The target is the phage tail terminator protein from Undibacterium.

Target sequence: MKEDDDYLMLEDLLVERIKSELPDIKAVMTAMDLASVQGARQIEPAVHVVYLGDEVGDDSSSQGGNGAAQVVTQQWMVVLVVKFAGTVASGKGNRKKAGPLITKLLRTLSGWQPKGAFRPLRRIRAPKVGYDNGFAYYPYAFKTTLVLKGST

Starting minibinder sequence: SSEEVKELLREFREAILKGEEDYDGLFEKAKRVAEKGSPRQIKLVKELVKALREGRADAALVIIIKFFI

Backbone model:
Amino acid sequence: MKEDDDYLMLEDLLVERIKSELPDIKAVMTAMDLASVQGARQIEPAVHVVYLGDEVGDDSSSQGGNGAAQVVTQQWMVVLVVKFAGTVASGKGNRKKAGPLITKLLRTLSGWQPKGAFRPLRRIRAPKVGYDNGFAYYPYAFKTTLVLKGST
Amino acid sequence: SSEEVKELLREFREAILKGEEDYDGLFEKAKRVAEKGSPRQIKLVKELVKALREGRADAALVIIIKFFI
């Protein structure tokens, strides 16, 4: 698959952006990487990049030709995973570790213009923070719009 | 077993991403897996089923991540 024809190229772009802009994140993982860490000590802080699917928009404003262009909105989620200290059951110690990372992550991605046909990322609703097995999970979701041109 | 849980999670993930609206077969499989699972596996399977019954596919994908951590 050629890189410039990759509908899911934003996965790689998100991984690269997070790695380069957030050096305190020790691992940036996709679904493929997730299987490789099963049963081992988890690397943290980590960010998981998850594709949520797409929506085909109303293309009334893009009717410049006989289906020559299609407006598509992709949805993506990043899940920040941090280990929390066992000293405070309320998660206060975890918030101190996670808070600055959350701010940096959101500033890095909100409004970011990826290369290629993707428009700037905009935040959308995401699941609430979760806790499991000594880890906190902070999910944040974004949408981006792109225009798929028909081939000749 | 751990491998049965991983396969179930793969099936759920694929169904979610394909836009499946009927999970009854997977819920029955999850029930069987949960009957012999660890307390953590039982808890996470119940949370996964609840999220999907509530139409929260995004939350379900986060729960799937929890299984691998």

All structures and effects on binding described here are computed predictions, and none has been tested in the lab.

## Step 1: Proline in helix 3

The binder mutation R40->P is predicted to strongly destabilize the complex. In the starting design, R40 forms a salt bridge with target D132 and rests against target N133. Proline cannot supply that charge pair, which may be why the variant has no reliable binding pose. The starting design remains the template, the best design so far and the basis for the next step.

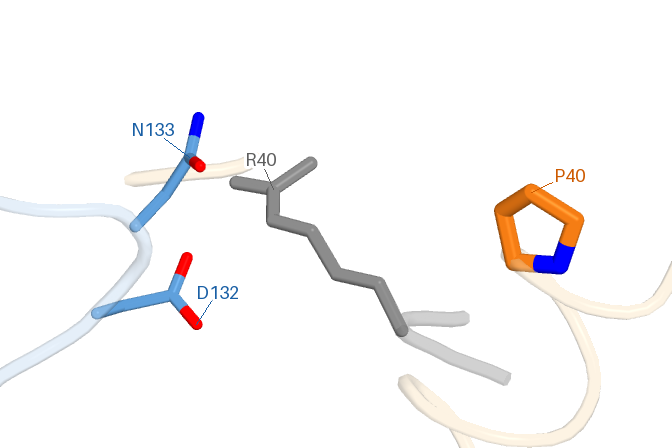
R40->P beside target D132 and N133, with the old side chain in gray, the new one in orange and target residues in blue. Dashes in these pictures mark polar contacts in a single prediction; the text counts only contacts that most of the models share.

## Step 2: Larger side chains in helix 4

I65->F/K66->R is predicted to destabilize the complex severely. In the template, I65 sits against target H48 and V79, and K66 lies along target D132 and Y137. Both mutations keep the general chemistry while adding bulk, yet the variant cannot be placed with confidence. Crowding is a possible cause, though neither mutation can be singled out.

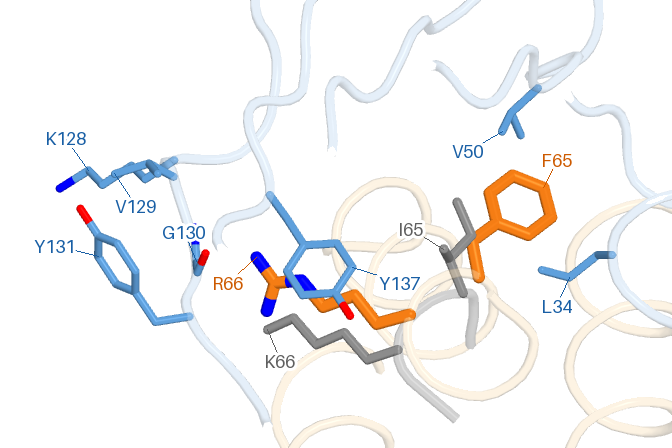
I65->F/K66->R overlaid on the template's pose, near target residues including L34, V50, Y131 and Y137.

## Step 3: Charges near both ends

With K6->E/F68->K, the prediction is a much less stable complex. Binder K6, in helix 1, touches target Q38, whereas the glutamate finds no lasting partner. In helix 4, the new lysine still meets target L34 as F68 does, but a charged side chain is probably a poorer match for leucine than an aromatic ring. The binder also adopts a different pose, so the damage may extend beyond these two sites.

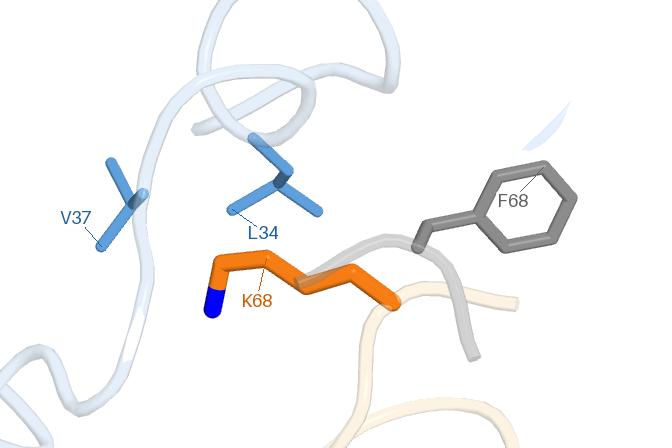
F68->K near target L34 and V37, with the old binder overlaid on the new pose.

## Step 4: Proline in helix 1

R13->P is predicted to destabilize the complex by a wide margin. The template's R13 leans on target A31, and with proline in its place no dependable pose emerges. Proline lacks the backbone NH that a helix uses for hydrogen bonding, so it may distort helix 1 as well as remove the arginine's contact.

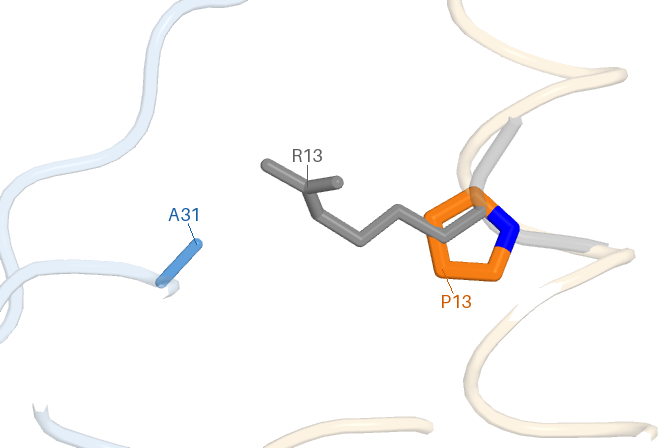
R13->P overlaid on the template's pose, next to target A31.

## Step 5: Methionine at position 61

L61->M is predicted to sharply destabilize the complex. Binder L61, in helix 4, makes a hydrophobic contact with V50 on a target strand. Methionine is also nonpolar, but this variant's placement is uncertain. The site may prefer leucine's branched shape to a longer, more flexible chain, although the contacts do not explain so large a loss.

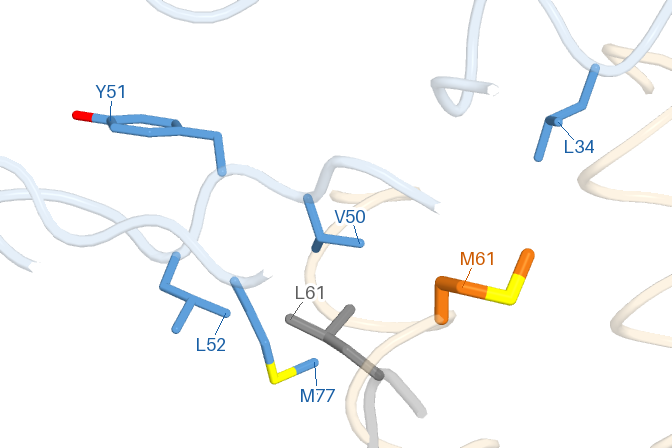
L61->M among target L34, V50, Y51, L52 and M77.

## Step 6: Nonpolar residues at 40 and 66

A large destabilization of the complex is predicted for R40->L/K66->F. Both template residues meet target D132, R40 through a salt bridge and K66 by lying alongside it. The variant, which has no clear docking position, removes two positive charges from around this acidic residue. That plausibly leaves the target's carboxylate in less favorable surroundings.

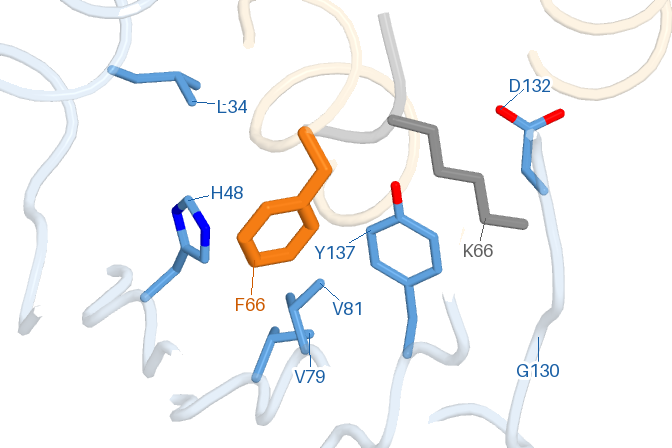
K66->F overlaid on the template's pose, with nearby target residues including V79, D132 and Y137.

## Step 7: Helix 1 and a loop

L17->E/R56->L is predicted to destabilize the complex heavily. Binder L17 only grazes target Y51, while the binder's loop residue R56 sits near the like-charged target R125. Removing that repulsion might seem helpful, but the pair yields no trustworthy pose. A negative charge at binder position 17 or a greasy residue in the loop could be responsible, and this step cannot separate them.

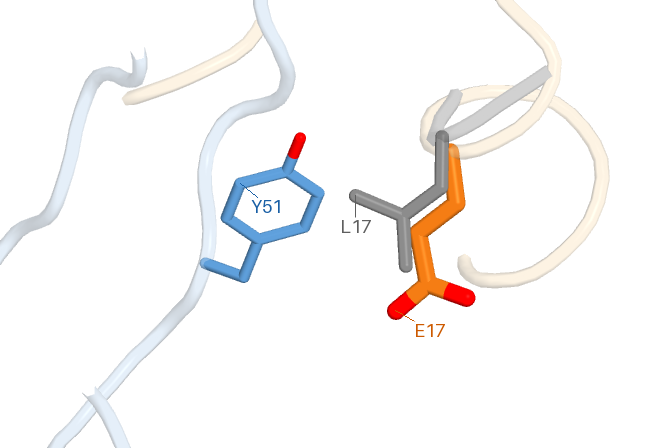
L17->E overlaid on the template's pose, beside target Y51.

## Step 8: Isoleucine at position 66

On its own, K66->I is predicted to greatly destabilize the complex. The binder's lysine reaches target D132 and Y137, offering a positive tip to the acid and a long carbon chain to the ring. Short, branched isoleucine gives no settled pose. Since the arginine and phenylalanine variants also fare badly, albeit with second mutations, both lysine's charge and its slim shape may matter.

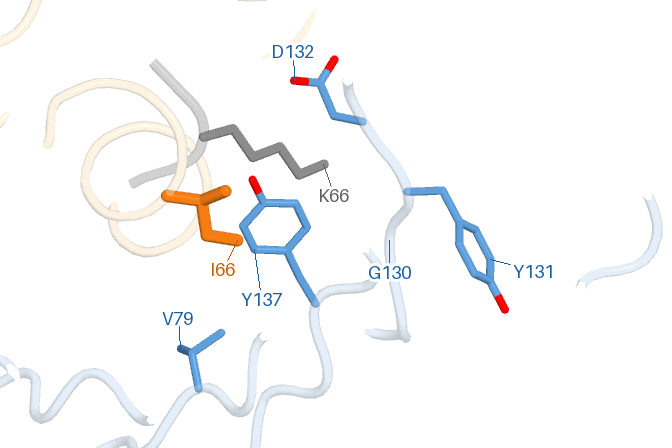
K66->I overlaid on the template's pose, near target V79, G130, Y131, D132 and Y137.

## Step 9: Valine at position 40

The complex is predicted to be far less stable with R40->V. Valine cannot reproduce the arginine's salt bridge to target D132 and has less reach toward target N133, and the binder's position becomes unclear. This suggests that the loss in step 1 reflects the missing arginine and not just proline's unusual backbone.

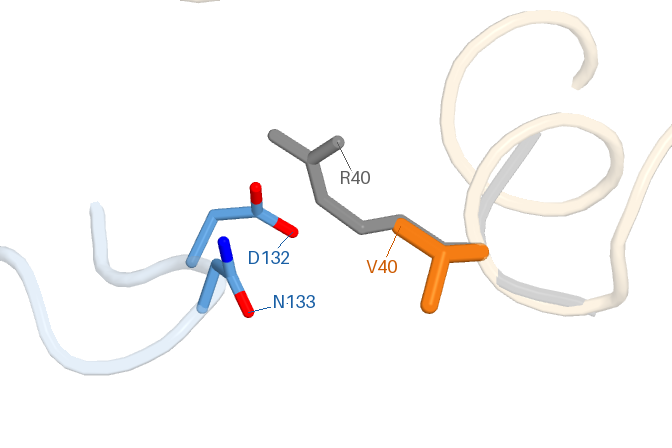
R40->V overlaid on the template's pose, beside target D132 and N133.

## Step 10: Tyrosine at 40, lysine at 61

R40->Y/L61->K is predicted to strongly destabilize the complex. The template pairs charge with charge, R40 with target D132, and nonpolar with nonpolar, L61 with target V50. The variant gives up both matches and finds no convincing pose. Either mutation could be enough, given the results of single mutations at these positions.

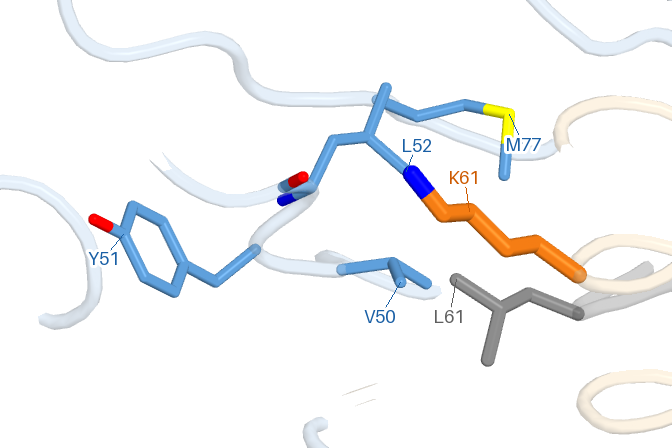
L61->K overlaid on the template's pose, near target V50, Y51, L52 and M77.

## Step 11: Serine at 6, tyrosine at 40

For K6->S/R40->Y, the predicted destabilization is again large. The binder loses the lysine that touches target Q38 and the arginine that engages target D132 and N133, and it cannot be docked reliably. The serine's share is unknown, but every variant lacking R40 has done badly, which points to the salt bridge.

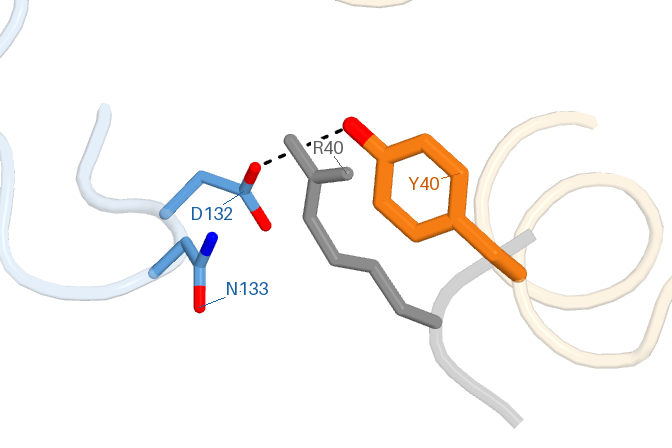
R40->Y next to target D132 and N133.

## Step 12: Isoleucine in helix 3

L44->I is predicted to destabilize the complex severely. Binder L44 rests against target D132, while the isoleucine variant has no well-defined pose. Isoleucine branches closer to the backbone and suits helices somewhat less, so it may disturb helix 3, which also presents R40 and K43 to that aspartate. The leucine's contact alone does not account for the result.

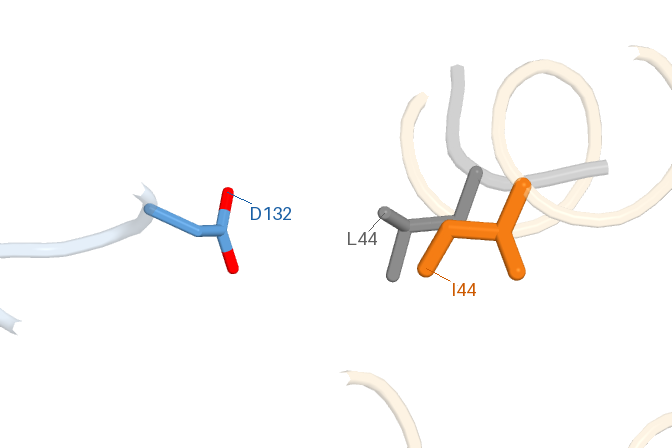
L44->I beside target D132.

## Step 13: Phenylalanine at 17, aspartate at 59

L17->F/A59->D is predicted to leave the stability of the complex about unchanged. The phenylalanine makes fuller contact with target Y51 than leucine does, and the aspartate keeps alanine's contact with target P127. Elsewhere, binder D58 gains a salt bridge to target R125, and binder I65 reaches target L34. These extra contacts bring no clear net benefit, so the starting design stays as the template.

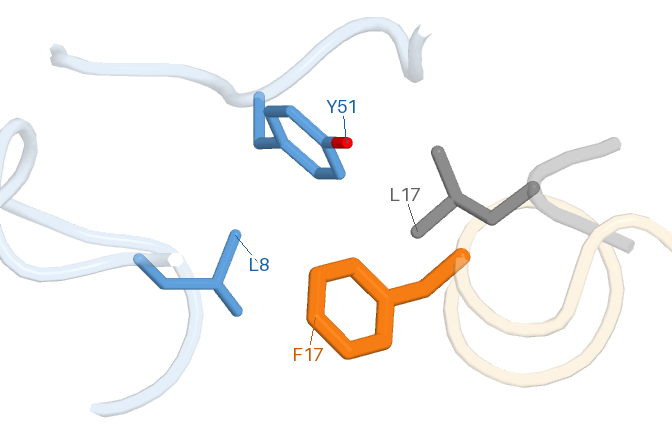
L17->F with target L8 and Y51.

## Step 14: Alanine in a loop

G37->A is predicted to stabilize the complex. Binder position 37 lies in the loop before helix 3, and neither residue there makes a persistent contact with the target. Elsewhere, binder L17 picks up target L52, while binder L44 loses its contact with target D132. Alanine allows fewer backbone conformations than glycine, so it may act indirectly by steadying the loop. This variant becomes the template.

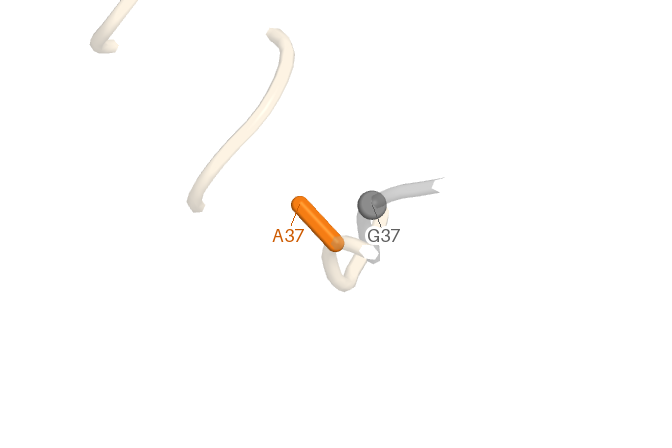
G37->A in the binder, with no target residue close enough to be drawn.

## Step 15: Glutamine at 17, arginine at 57

Added to the new template, L17->Q/A57->R is predicted to stabilize the complex further. Where binder L17 lies against target Y51 and L52, glutamine forms a hydrogen bond to the backbone of Y51. Its neutral amide suits an available backbone group on a target strand. Binder position 57, in helix 4, has no consistent target contact before or after. The hydrogen bond is an appealing explanation, but the arginine may contribute too, and both mutations join the template.

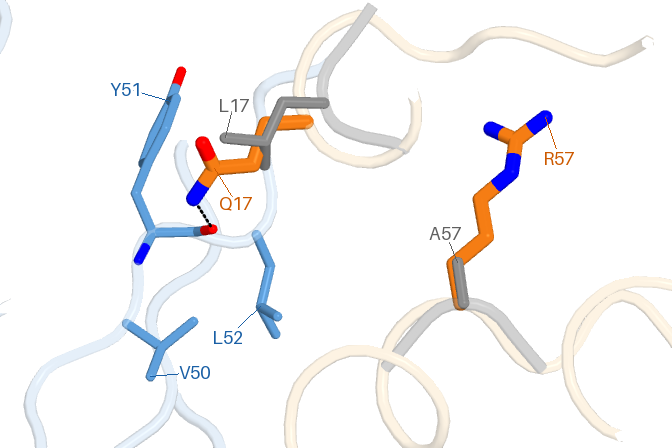
L17->Q/A57->R with target V50, Y51 and L52.

## Step 16: Smaller side chains at 17 and 65

Q17->A/I65->S is predicted to sharply destabilize the complex. Alanine's side chain cannot hydrogen bond to target Y51, and small, polar serine is a poor substitute for isoleucine against target H48 and V79. Either loss could explain why no reliable pose is found. The template keeps Q17 and I65.

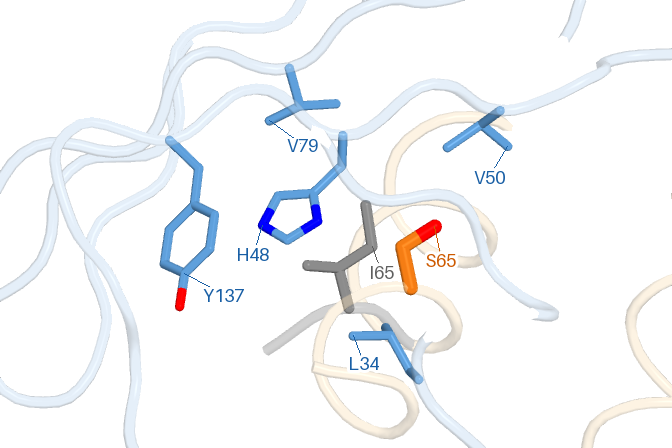
I65->S among target L34, H48, V50, V79 and Y137.

## The best design

The best design comes from step 15 and carries L17->Q/G37->A/A57->R. It is predicted to form a far more stable complex than the starting design, and its interface is modeled with confidence.

Final sequence: SSEEVKELLREFREAIQKGEEDYDGLFEKAKRVAEKASPRQIKLVKELVKALREGRRDAALVIIIKFFI

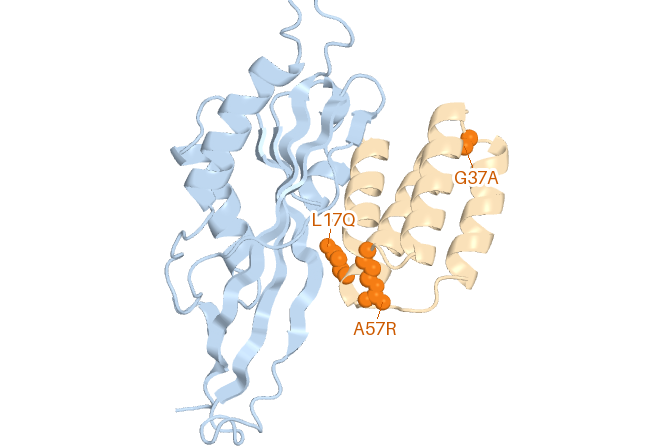
The whole final complex, with the target in pale blue, the binder in pale orange and side chains that differ from the start as orange spheres.

## What this target wants from a binder

The predictions favor a closely fitted hydrophobic face on binder helix 4. L61 meets target V50, V62 meets target M77 and P139, and I65 meets target H48 and V79. Binder F68 covers target L34, and I69, just past the helix, sits against target F135 and Y137. At the helix's other end, binder D58 and A59 touch target P127. Binder D58, V62 and I69 are never varied, so their roles rest on modeled contacts alone.

Around target D132, the predictions favor long, positive side chains: binder R40 and K43 form salt bridges, with K66 alongside. In binder helix 1, they favor keeping R13 against target A31 and placing Q17 at the backbone of target Y51, though the glutamine's benefit is seen only together with R57. Away from the interface, alanine is preferred to glycine at binder position 37.

The changes to avoid in the binder are replacing R40 or K66, putting proline at helical contact sites and, judging from paired mutations, adding polar or charged residues to the hydrophobic face. Even conservative swaps call for care, since L61->M and L44->I are each predicted to strongly destabilize the complex.